# A nanobody against a STAS domain-containing protein

The target, a STAS domain-containing protein from Beijerinckiaceae: MGETQGNTAPSNRAQEPRRARIVELPAALDLKAAAPLVAELLACRGDELLVDASRVERLGGQCLQALMSAAMTWKADELPLAIVDASQDFIDGLRRFGVALEDLTDRDFTK

The starting nanobody (VHH): EVQLVESGGGLVQAGGSLRLSCVASGITLRDGGTAWYRQPPGNERDWVATIYKEHTLYADSVKGRFTVSRDNAKNTLYLQMNSLEPEDTATYYCWDEYYNIWGQGTLVTVSS

Predicted complex (target, then binder):
Amino acid sequence: MGETQGNTAPSNRAQEPRRARIVELPAALDLKAAAPLVAELLACRGDELLVDASRVERLGGQCLQALMSAAMTWKADELPLAIVDASQDFIDGLRRFGVALEDLTDRDFTK
Amino acid sequence: EVQLVESGGGLVQAGGSLRLSCVASGITLRDGGTAWYRQPPGNERDWVATIYKEHTLYADSVKGRFTVSRDNAKNTLYLQMNSLEPEDTATYYCWDEYYNIWGQGTLVTVSS
């Protein structure tokens, strides 16, 4: 069993080729899902990112905040982030929070 | 054995076109992400295009000129490159996200 790997050596990751990453969101984007979601998104930082929202049945505020923060981060990094196949429940969740899908996704990236 | 094999590279004049192929063997290209990358001489490998389900995604530098597609019956990923420019000169690599494997690359040289 290996040792736990902390956040100890980030700079060497810059030598790996960048890759488009794909993250499939879970059905329940609730409070308990927020920390794992942030961790997964951070692991993809530096790569172009496609987020599959097809299985989402519930969208909570903290998970939405994580997605909005990721969209801002990818924009600042000048890398595309796109939400694709958004379920109706995901879209309805965005509407409840007054957030537009285009605030989270790069339209040119998905085309 | 599991591998991706690119082909179709070569020398082409600026403004010309090439179609690259990436044939997968030992795995089936899935309904997950498969992508093209390129490494210009003396530079880092850069993302070019991705296909995931029915979605195609492109780097800004190639939008409108390159088209990625997949033929599941032939287990093959394609990159159609039109209106080629000298800065498109690179070794082009196929990458499968699900299996995290790379091809060996095919060289494209665009002369002005």
């Amino acid at each position: 069993m290996g040792e736990t790997q902390g956040n100890t050596a980030p700079s060497n990751r810059a030598q790996e080729p960048r890759r488009a990453r794909i993250v499939e969101l879970p059905a329940a984007l609730d409070l308990k899902a927020a920390a794992p979601l942030v961790a997964e998104l951070l692991a993809c930082r530096g790569d172009e990112l496609l987020v599959d929202a097809s299985r989402v049945e519930r969208l909570g505020g903290q998970c939405l905040q994580a997605l909005m923060s990721a969209a801002m981060t990818w924009k600042a990094d000048e890398l595309p982030l796109a939400i694709v196949d958004a379920s109706q429940d995901f879209i309805d969740g965005l509407r409840r929070f007054g957030v537009a899908l285009e605030d989270l996704t790069d339209r040119d990236f998905t085309k | 054995e599991v591998q991706l094999v690119e082909s179709g590279g070569g020398l082409v004049q600026a403004g010309g076109s090439l179609r690259l192929s990436c044939v997968a063997s030992g795995i089936t290209l899935r309904d997950g992400g498969t992508a093209w990358y390129r490494q210009p001489p003396g530079n880092e490998r850069d993302w070019v295009a991705t296909i995931y389900k029915e979605h195609t995604l492109y780097a800004d530098s190639v939008k409108g000129r390159f088209t990625v597609s997949r033929d599941n019956a032939k287990n093959t990923l394609y990159l159609q490159m039109n209106s080629l420019e000298p800065e498109d000169t690179a070794t082009y690599y196929c990458w499968d996200e699900y299996y995290n494997i790379w091809g060996q690359g095919t060289l494209v040289t665009v002369s002005s």

Residues are numbered sequentially along each chain, without an antibody numbering scheme. All structures and outcomes here are computed, so even the plausible effects on binding remain unmeasured predictions.

The site combines a target loop running from P17 to A20, a mostly nonpolar patch of strand residues (I22, L50 and V84) bordered by the acidic D52 and D85, and the tail from D108 to K111. The nanobody meets the loop with framework residues Y37, R45, W47 and W102 and with W95 and N100 of CDR3. Its CDR2 covers the patch and reaches the tail. Each step mutates the parent, meaning the best design so far, and is judged against it.

Step 1. H55Y, in CDR2, leaves the modelled interface essentially unchanged in quality. The histidine lies against target V84 and D85 and hydrogen-bonds to D85. Tyrosine covers the same residues and bonds to the D85 backbone, so either polar ring seems able to serve. The pose shifts, however, and binder W47 loses target F109, W95 loses target A20, and N100 gives up its hydrogen bond to target R19. The parent keeps H55.

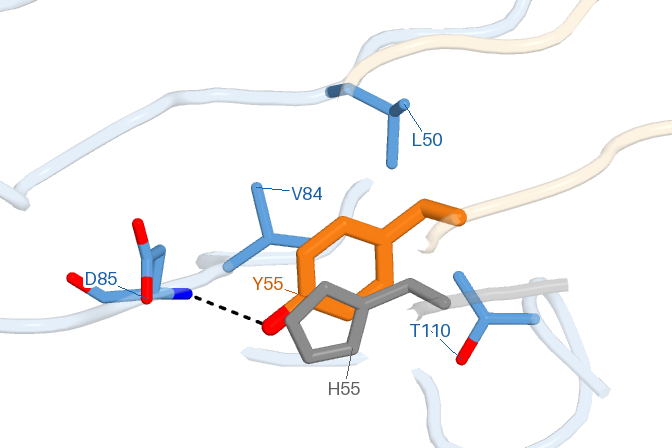
H55Y near target V84 and D85, with the old side chain gray, the new one orange and target residues blue. Here and below, any dashes link polar atoms that lie close in one sampled model; the text follows the consensus of the predictions, so the two can differ.

Step 2. With H55L, the modelled interface deteriorates. The variant has no reliably predicted position on the target, so its contacts cannot be read. Leucine could offer nonpolar surface to target V84, but its side chain cannot hydrogen-bond to D85. Since tyrosine is tolerated, this position probably needs a hydrogen-bonding group, a flat ring, or both.

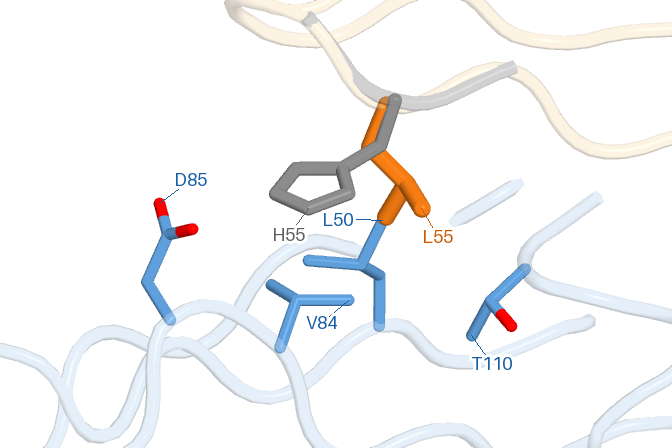
H55L overlaid on the parent's pose, near target V84 and D85.

Step 3. G33I in CDR1 and L57F in CDR2 are made together, and the modelled interface deteriorates. In the parent, G33 only grazes target I22, while L57 rests on target L50 and F109. Both mutations add nonpolar bulk beside nonpolar surface, yet no dependable pose emerges. Crowding is possible, but this step cannot show which mutation is responsible, and neither is kept.

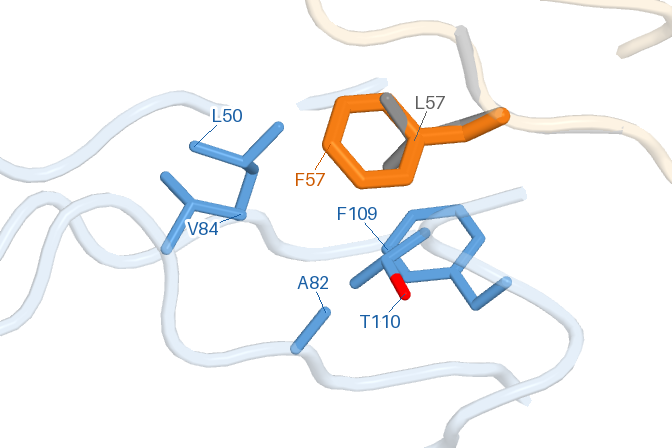
L57F overlaid on the parent's pose, near target L50, V84, F109 and T110.

Step 4. The modelled interface deteriorates on making Y52F in CDR2. The tyrosine spreads over target I22, L50, D52 and V84, and hydrogen-bonds to target D52. Phenylalanine retains the ring and lacks only the hydroxyl, yet the binder can no longer be placed with confidence. The hydroxyl may fix the ring's position on a patch where nonpolar contact alone gives little direction.

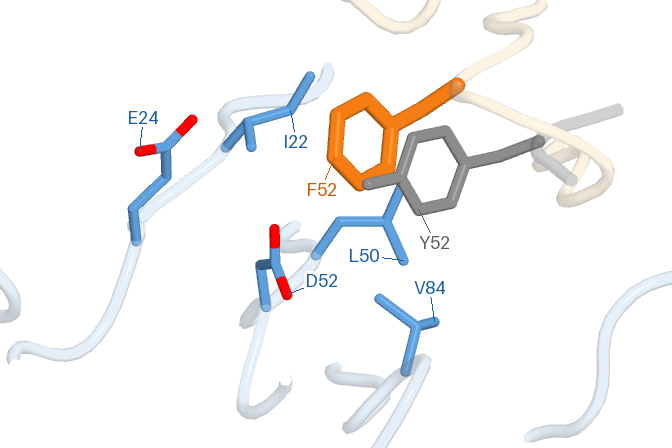
Y52F near target I22, L50, D52 and V84.

Step 5. Under Y52I, the modelled interface also deteriorates, and the pose is uncertain. Isoleucine is a reasonable chemical partner for target I22, L50 and V84, but it is shorter than tyrosine, branches near the backbone and offers target D52 no hydrogen bond. Nonpolar character is apparently not enough.

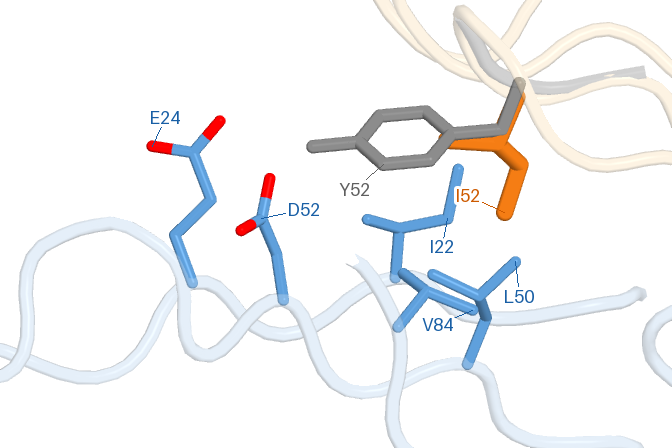
Y52I overlaid on the parent's pose, near target I22, L50, D52 and V84.

Step 6. K53Y, in CDR2, makes the modelled interface deteriorate. The lysine forms salt bridges with target D52 and D85, its flexible chain delivering a positive charge to the acidic border of the patch. Tyrosine can donate a hydrogen bond but is neutral and stiffer. The variant settles on no clear pose, which suggests that the charge matters.

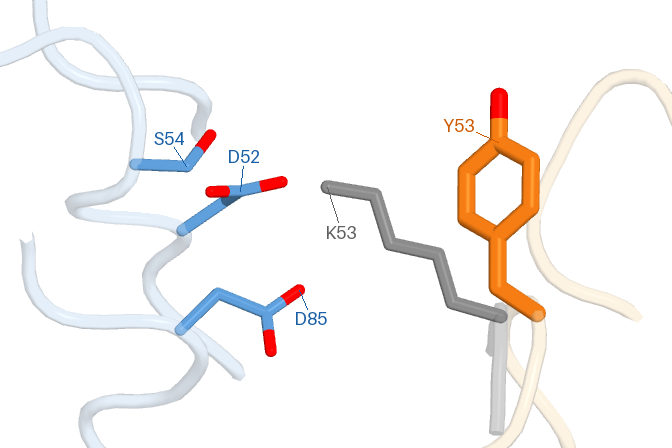
K53Y overlaid on the parent's pose, near target D52, S54 and D85.

Step 7. T50S removes a methyl group from CDR2, and the modelled interface deteriorates. The threonine makes only marginal contact with target A20, so the contacts do not explain why the pose becomes unreliable. Threonine favors extended backbone more than serine does and might support the binder's own structure, but that is conjecture.

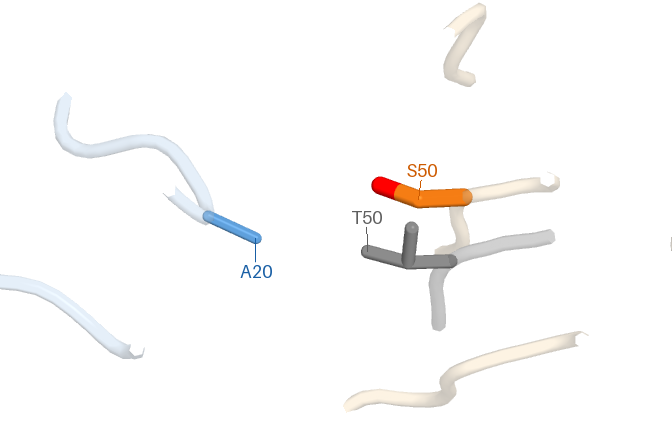
T50S near target A20.

Step 8. The modelled interface deteriorates with G33M, again without a trustworthy pose. Methionine is flexible and might be expected to extend the glycine's faint contact with target I22. There may be too little room for it, or CDR1 may need the backbone freedom of glycine. Either reading would also fit step 3, where isoleucine occupies this position.

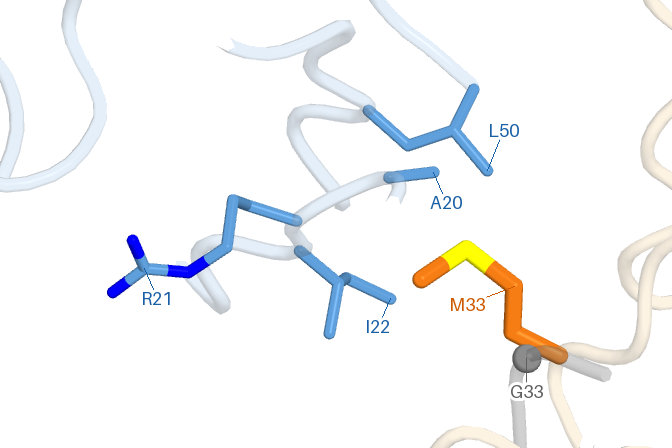
G33M near target A20, R21, I22 and L50.

Step 9. When L57E and Y58F are combined in CDR2, the modelled interface deteriorates. The parent sets L57 against target L50 and F109, and Y58 against target K111. Glutamate would put a charge on nonpolar surface, where shedding its water is costly, while phenylalanine removes the hydroxyl at 58. The charge is the likelier culprit, but the pose is unresolved and the effects cannot be separated.

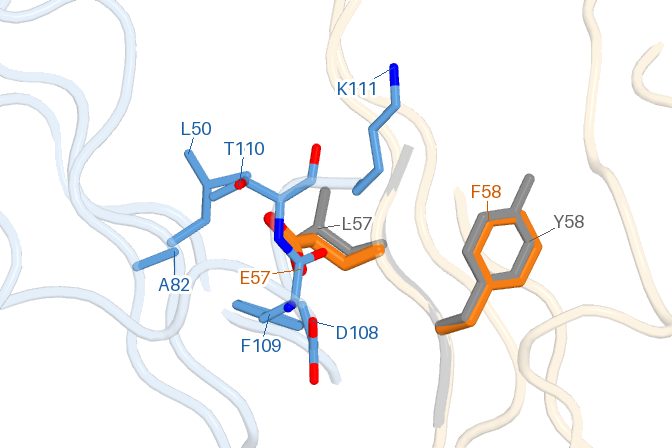
L57E and Y58F overlaid on the parent's pose, near target L50, F109, T110 and K111.

Step 10. L57S alone causes the modelled interface to deteriorate, and no convincing pose is found. Serine is small and polar, a poor substitute for leucine against target L50 and F109. Position 57 seems to need enough nonpolar surface to link the target's strand patch with its tail.

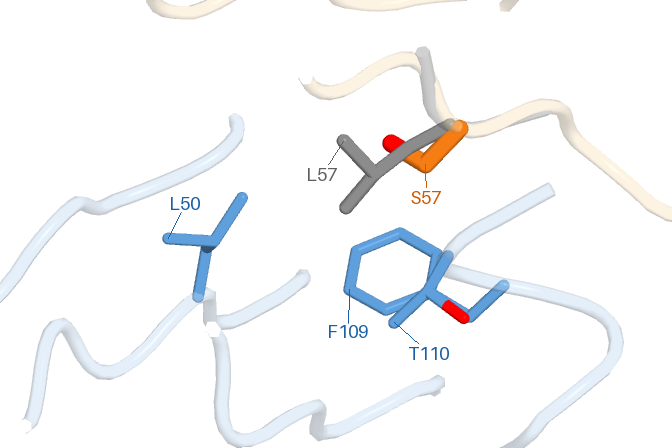
L57S overlaid on the parent's pose, near target L50, F109 and T110.

Step 11. With Y52D, the modelled interface deteriorates. Aspartate removes the ring that covers target I22, L50 and V84, and replaces the hydrogen-bond donor for target D52 with a like charge. Both effects could contribute, although the placement is too uncertain to tell. The starting design is still the parent.

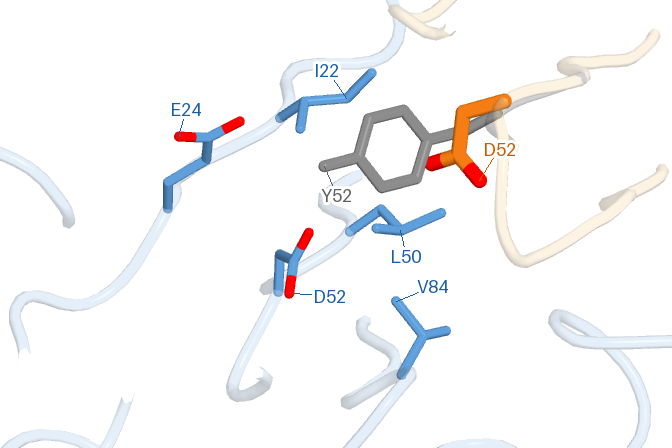
Y52D overlaid on the parent's pose, near target I22, E24, L50, D52 and V84.

Step 12. E97R reverses a charge in CDR3, and the modelled interface improves greatly. The glutamate merely brushes target A20 and I22. Arginine lies against target E16 and I22, forms salt bridges with target E16 and E24, and hydrogen-bonds to the I22 backbone. Its length and positive charge appear well matched to these acidic neighbors.

The pose also shifts. Binder Y37 gains contact with target P17 while losing its packing on R18 and R19 and its hydrogen bond to the A20 backbone. Target R19 now meets binder W47 and forms a salt bridge with binder D46, so some of the benefit may come from this rearrangement. The E97R variant becomes the parent.

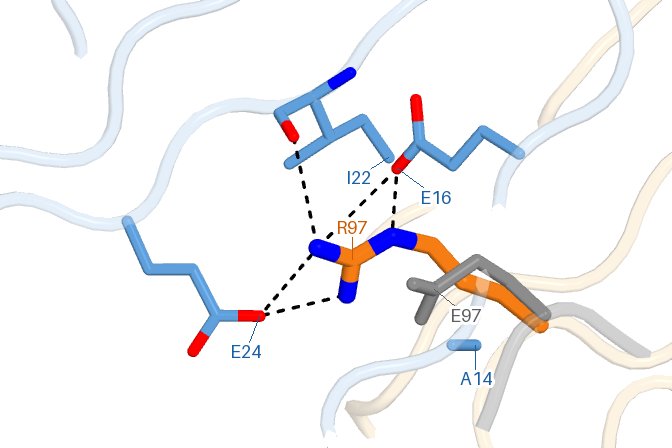
E97R near target E16, I22 and E24, with the old binder overlaid on the new pose.

Step 13. The modelled interface improves with E54R, in CDR2. The glutamate sits close to target D85, where the like charges should repel. Arginine makes no lasting contact with the target, so the gain probably reflects relief of that repulsion, perhaps aided by longer-range attraction. A mutation can evidently help without forming a new bond. R54 joins R97 in the parent.

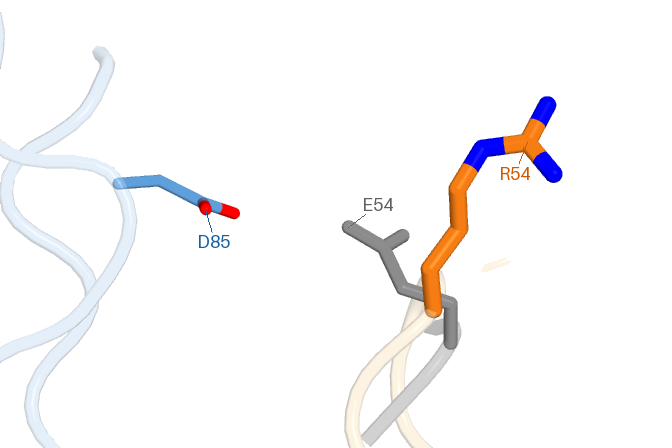
E54R near target D85.

Step 14. R97L makes the modelled interface deteriorate sharply. In this parent, the arginine lies along target I22, hydrogen-bonds to its backbone and pairs with target E24. Leucine could preserve some nonpolar contact but neither polar interaction, and the pose becomes indeterminate. The benefit in step 12 therefore seems to require what arginine supplies, beyond the removal of a negative charge. R97 stays.

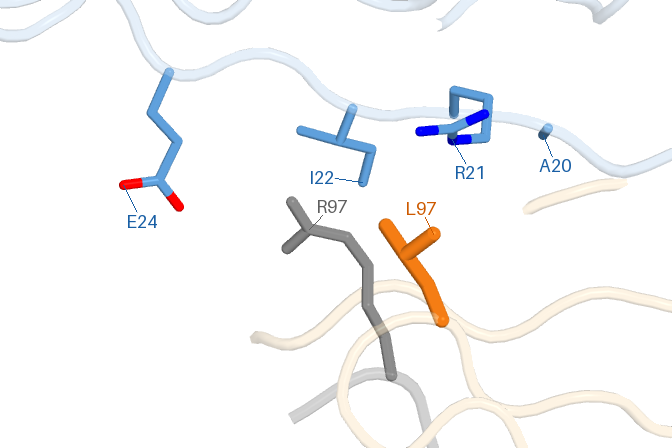
R97L near target A20, I22 and E24.

Step 15. L57F in CDR2 is paired with N100W in CDR3, and the modelled interface improves. Phenylalanine keeps the leucine's contacts with target L50, F109 and T110 and extends to target A20 and I22. The asparagine, which in this parent only skims target Q5 and G6, gives way to a broad indole ring lying against target Q15 and E16. The pose shifts, and binder T56 gains a backbone-to-backbone hydrogen bond with target K111. Both mutations enlarge the contact surface, so this step alone cannot divide the credit. Both pass into the parent.

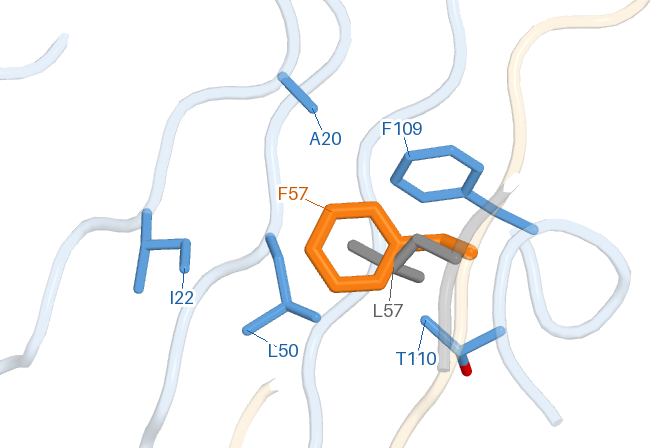
L57F near target A20, I22, L50, F109 and T110.

Step 16. On reverting W100N, with F57 retained, the modelled interface deteriorates severely. The packing on target Q15 and E16 disappears, and asparagine finds no stable partner. In the shifted pose, binder Y37 packs against target R19 but loses its hydrogen bond to that residue's backbone. Binder D46 loses its salt bridge with target R19, and binder W47 leaves target F109. This isolates W100 as important, perhaps because it steadies the whole pose, and suggests that F57 alone does not account for step 15. The parent keeps W100.

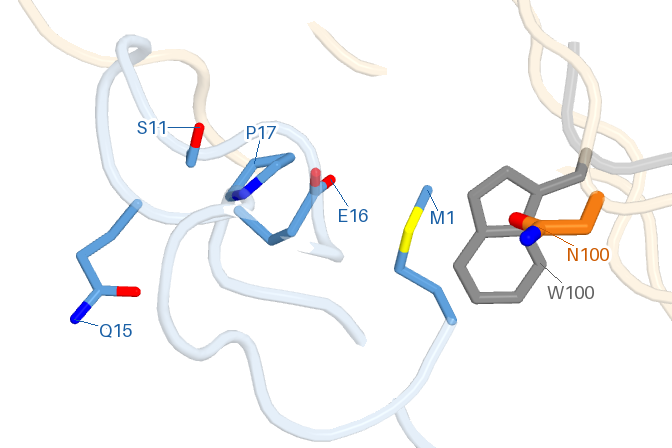
W100N near target Q15, E16 and P17.

Step 17. Y52F is made in the current parent, and the modelled interface deteriorates markedly. Here the tyrosine contacts target I22, L50 and D52 and hydrogen-bonds to the last. Phenylalanine stays on I22 and L50 and picks up target A20, but loses target D52 entirely. As the pose shifts, binder T56 loses its backbone bond to target K111, and R97 its salt bridge with target E16. The result supports the inference from step 4 that the hydroxyl helps hold the binder in register.

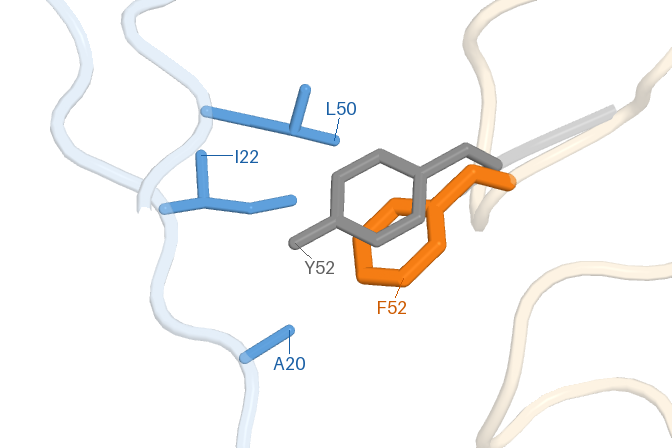
Y52F near target A20, I22 and L50, with the old binder overlaid on the new pose.

Step 18. With Y52D in the same parent, the modelled interface deteriorates steeply, and no credible pose remains. As in step 11, the mutation removes the ring from target I22 and L50 and would bring a negative charge toward target D52. The gains made elsewhere do not compensate, and Y52 is retained.

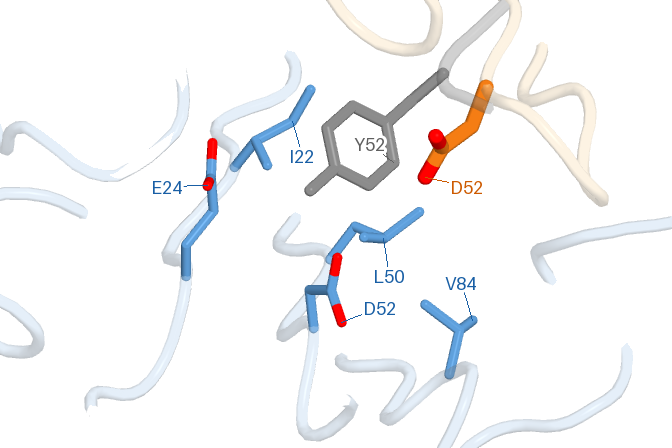
Y52D overlaid on the parent's pose, near target I22, L50, D52 and V84.

The best design overall is that of step 15, carrying E54R, L57F, E97R and N100W. Its interface is predicted with confidence and is greatly improved over the starting model.

Its sequence: EVQLVESGGGLVQAGGSLRLSCVASGITLRDGGTAWYRQPPGNERDWVATIYKRHTFYADSVKGRFTVSRDNAKNTLYLQMNSLEPEDTATYYCWDRYYWIWGQGTLVTVSS

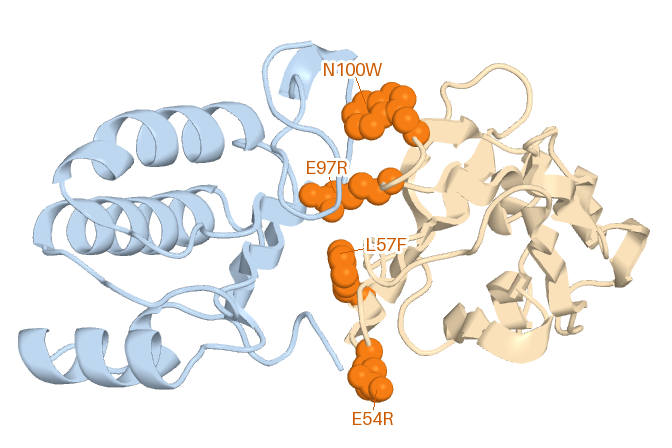
The final complex, with the target pale blue, the binder pale orange and side chains that differ from the start shown as orange spheres.

For this target, the predictions favor a binder that covers the nonpolar patch and complements the acids around it. In CDR2, they favor tyrosine at 52, with its ring on target I22 and L50 and its hydroxyl at target D52, and lysine at 53 to pair with target D52 and D85. Position 55 takes a hydrogen-bonding ring, histidine or, in the starting design, tyrosine. Position 57 suits a sizeable nonpolar side chain against target L50 and F109, although phenylalanine has no demonstrated advantage over leucine by itself.

In CDR3, the predictions favor arginine at 97, reaching target E16, E24 and the I22 backbone, and tryptophan at 100, against target Q15 and E16. Framework residues Y37, D46 and W47 complete the modelled interface along the target's P17 to A20 loop, though no step tests them.

The predictions disfavor negative charge at binder positions 52, 54 and 97, and arginine is preferred at 54 even without a steady contact. They also argue against purely nonpolar replacements at 52, 55 and 97, loss of the charge at 53, and small polar residues at 57 or 100. On the evidence of the starting design, G33 and T50 are best left alone, despite how little of the target they touch.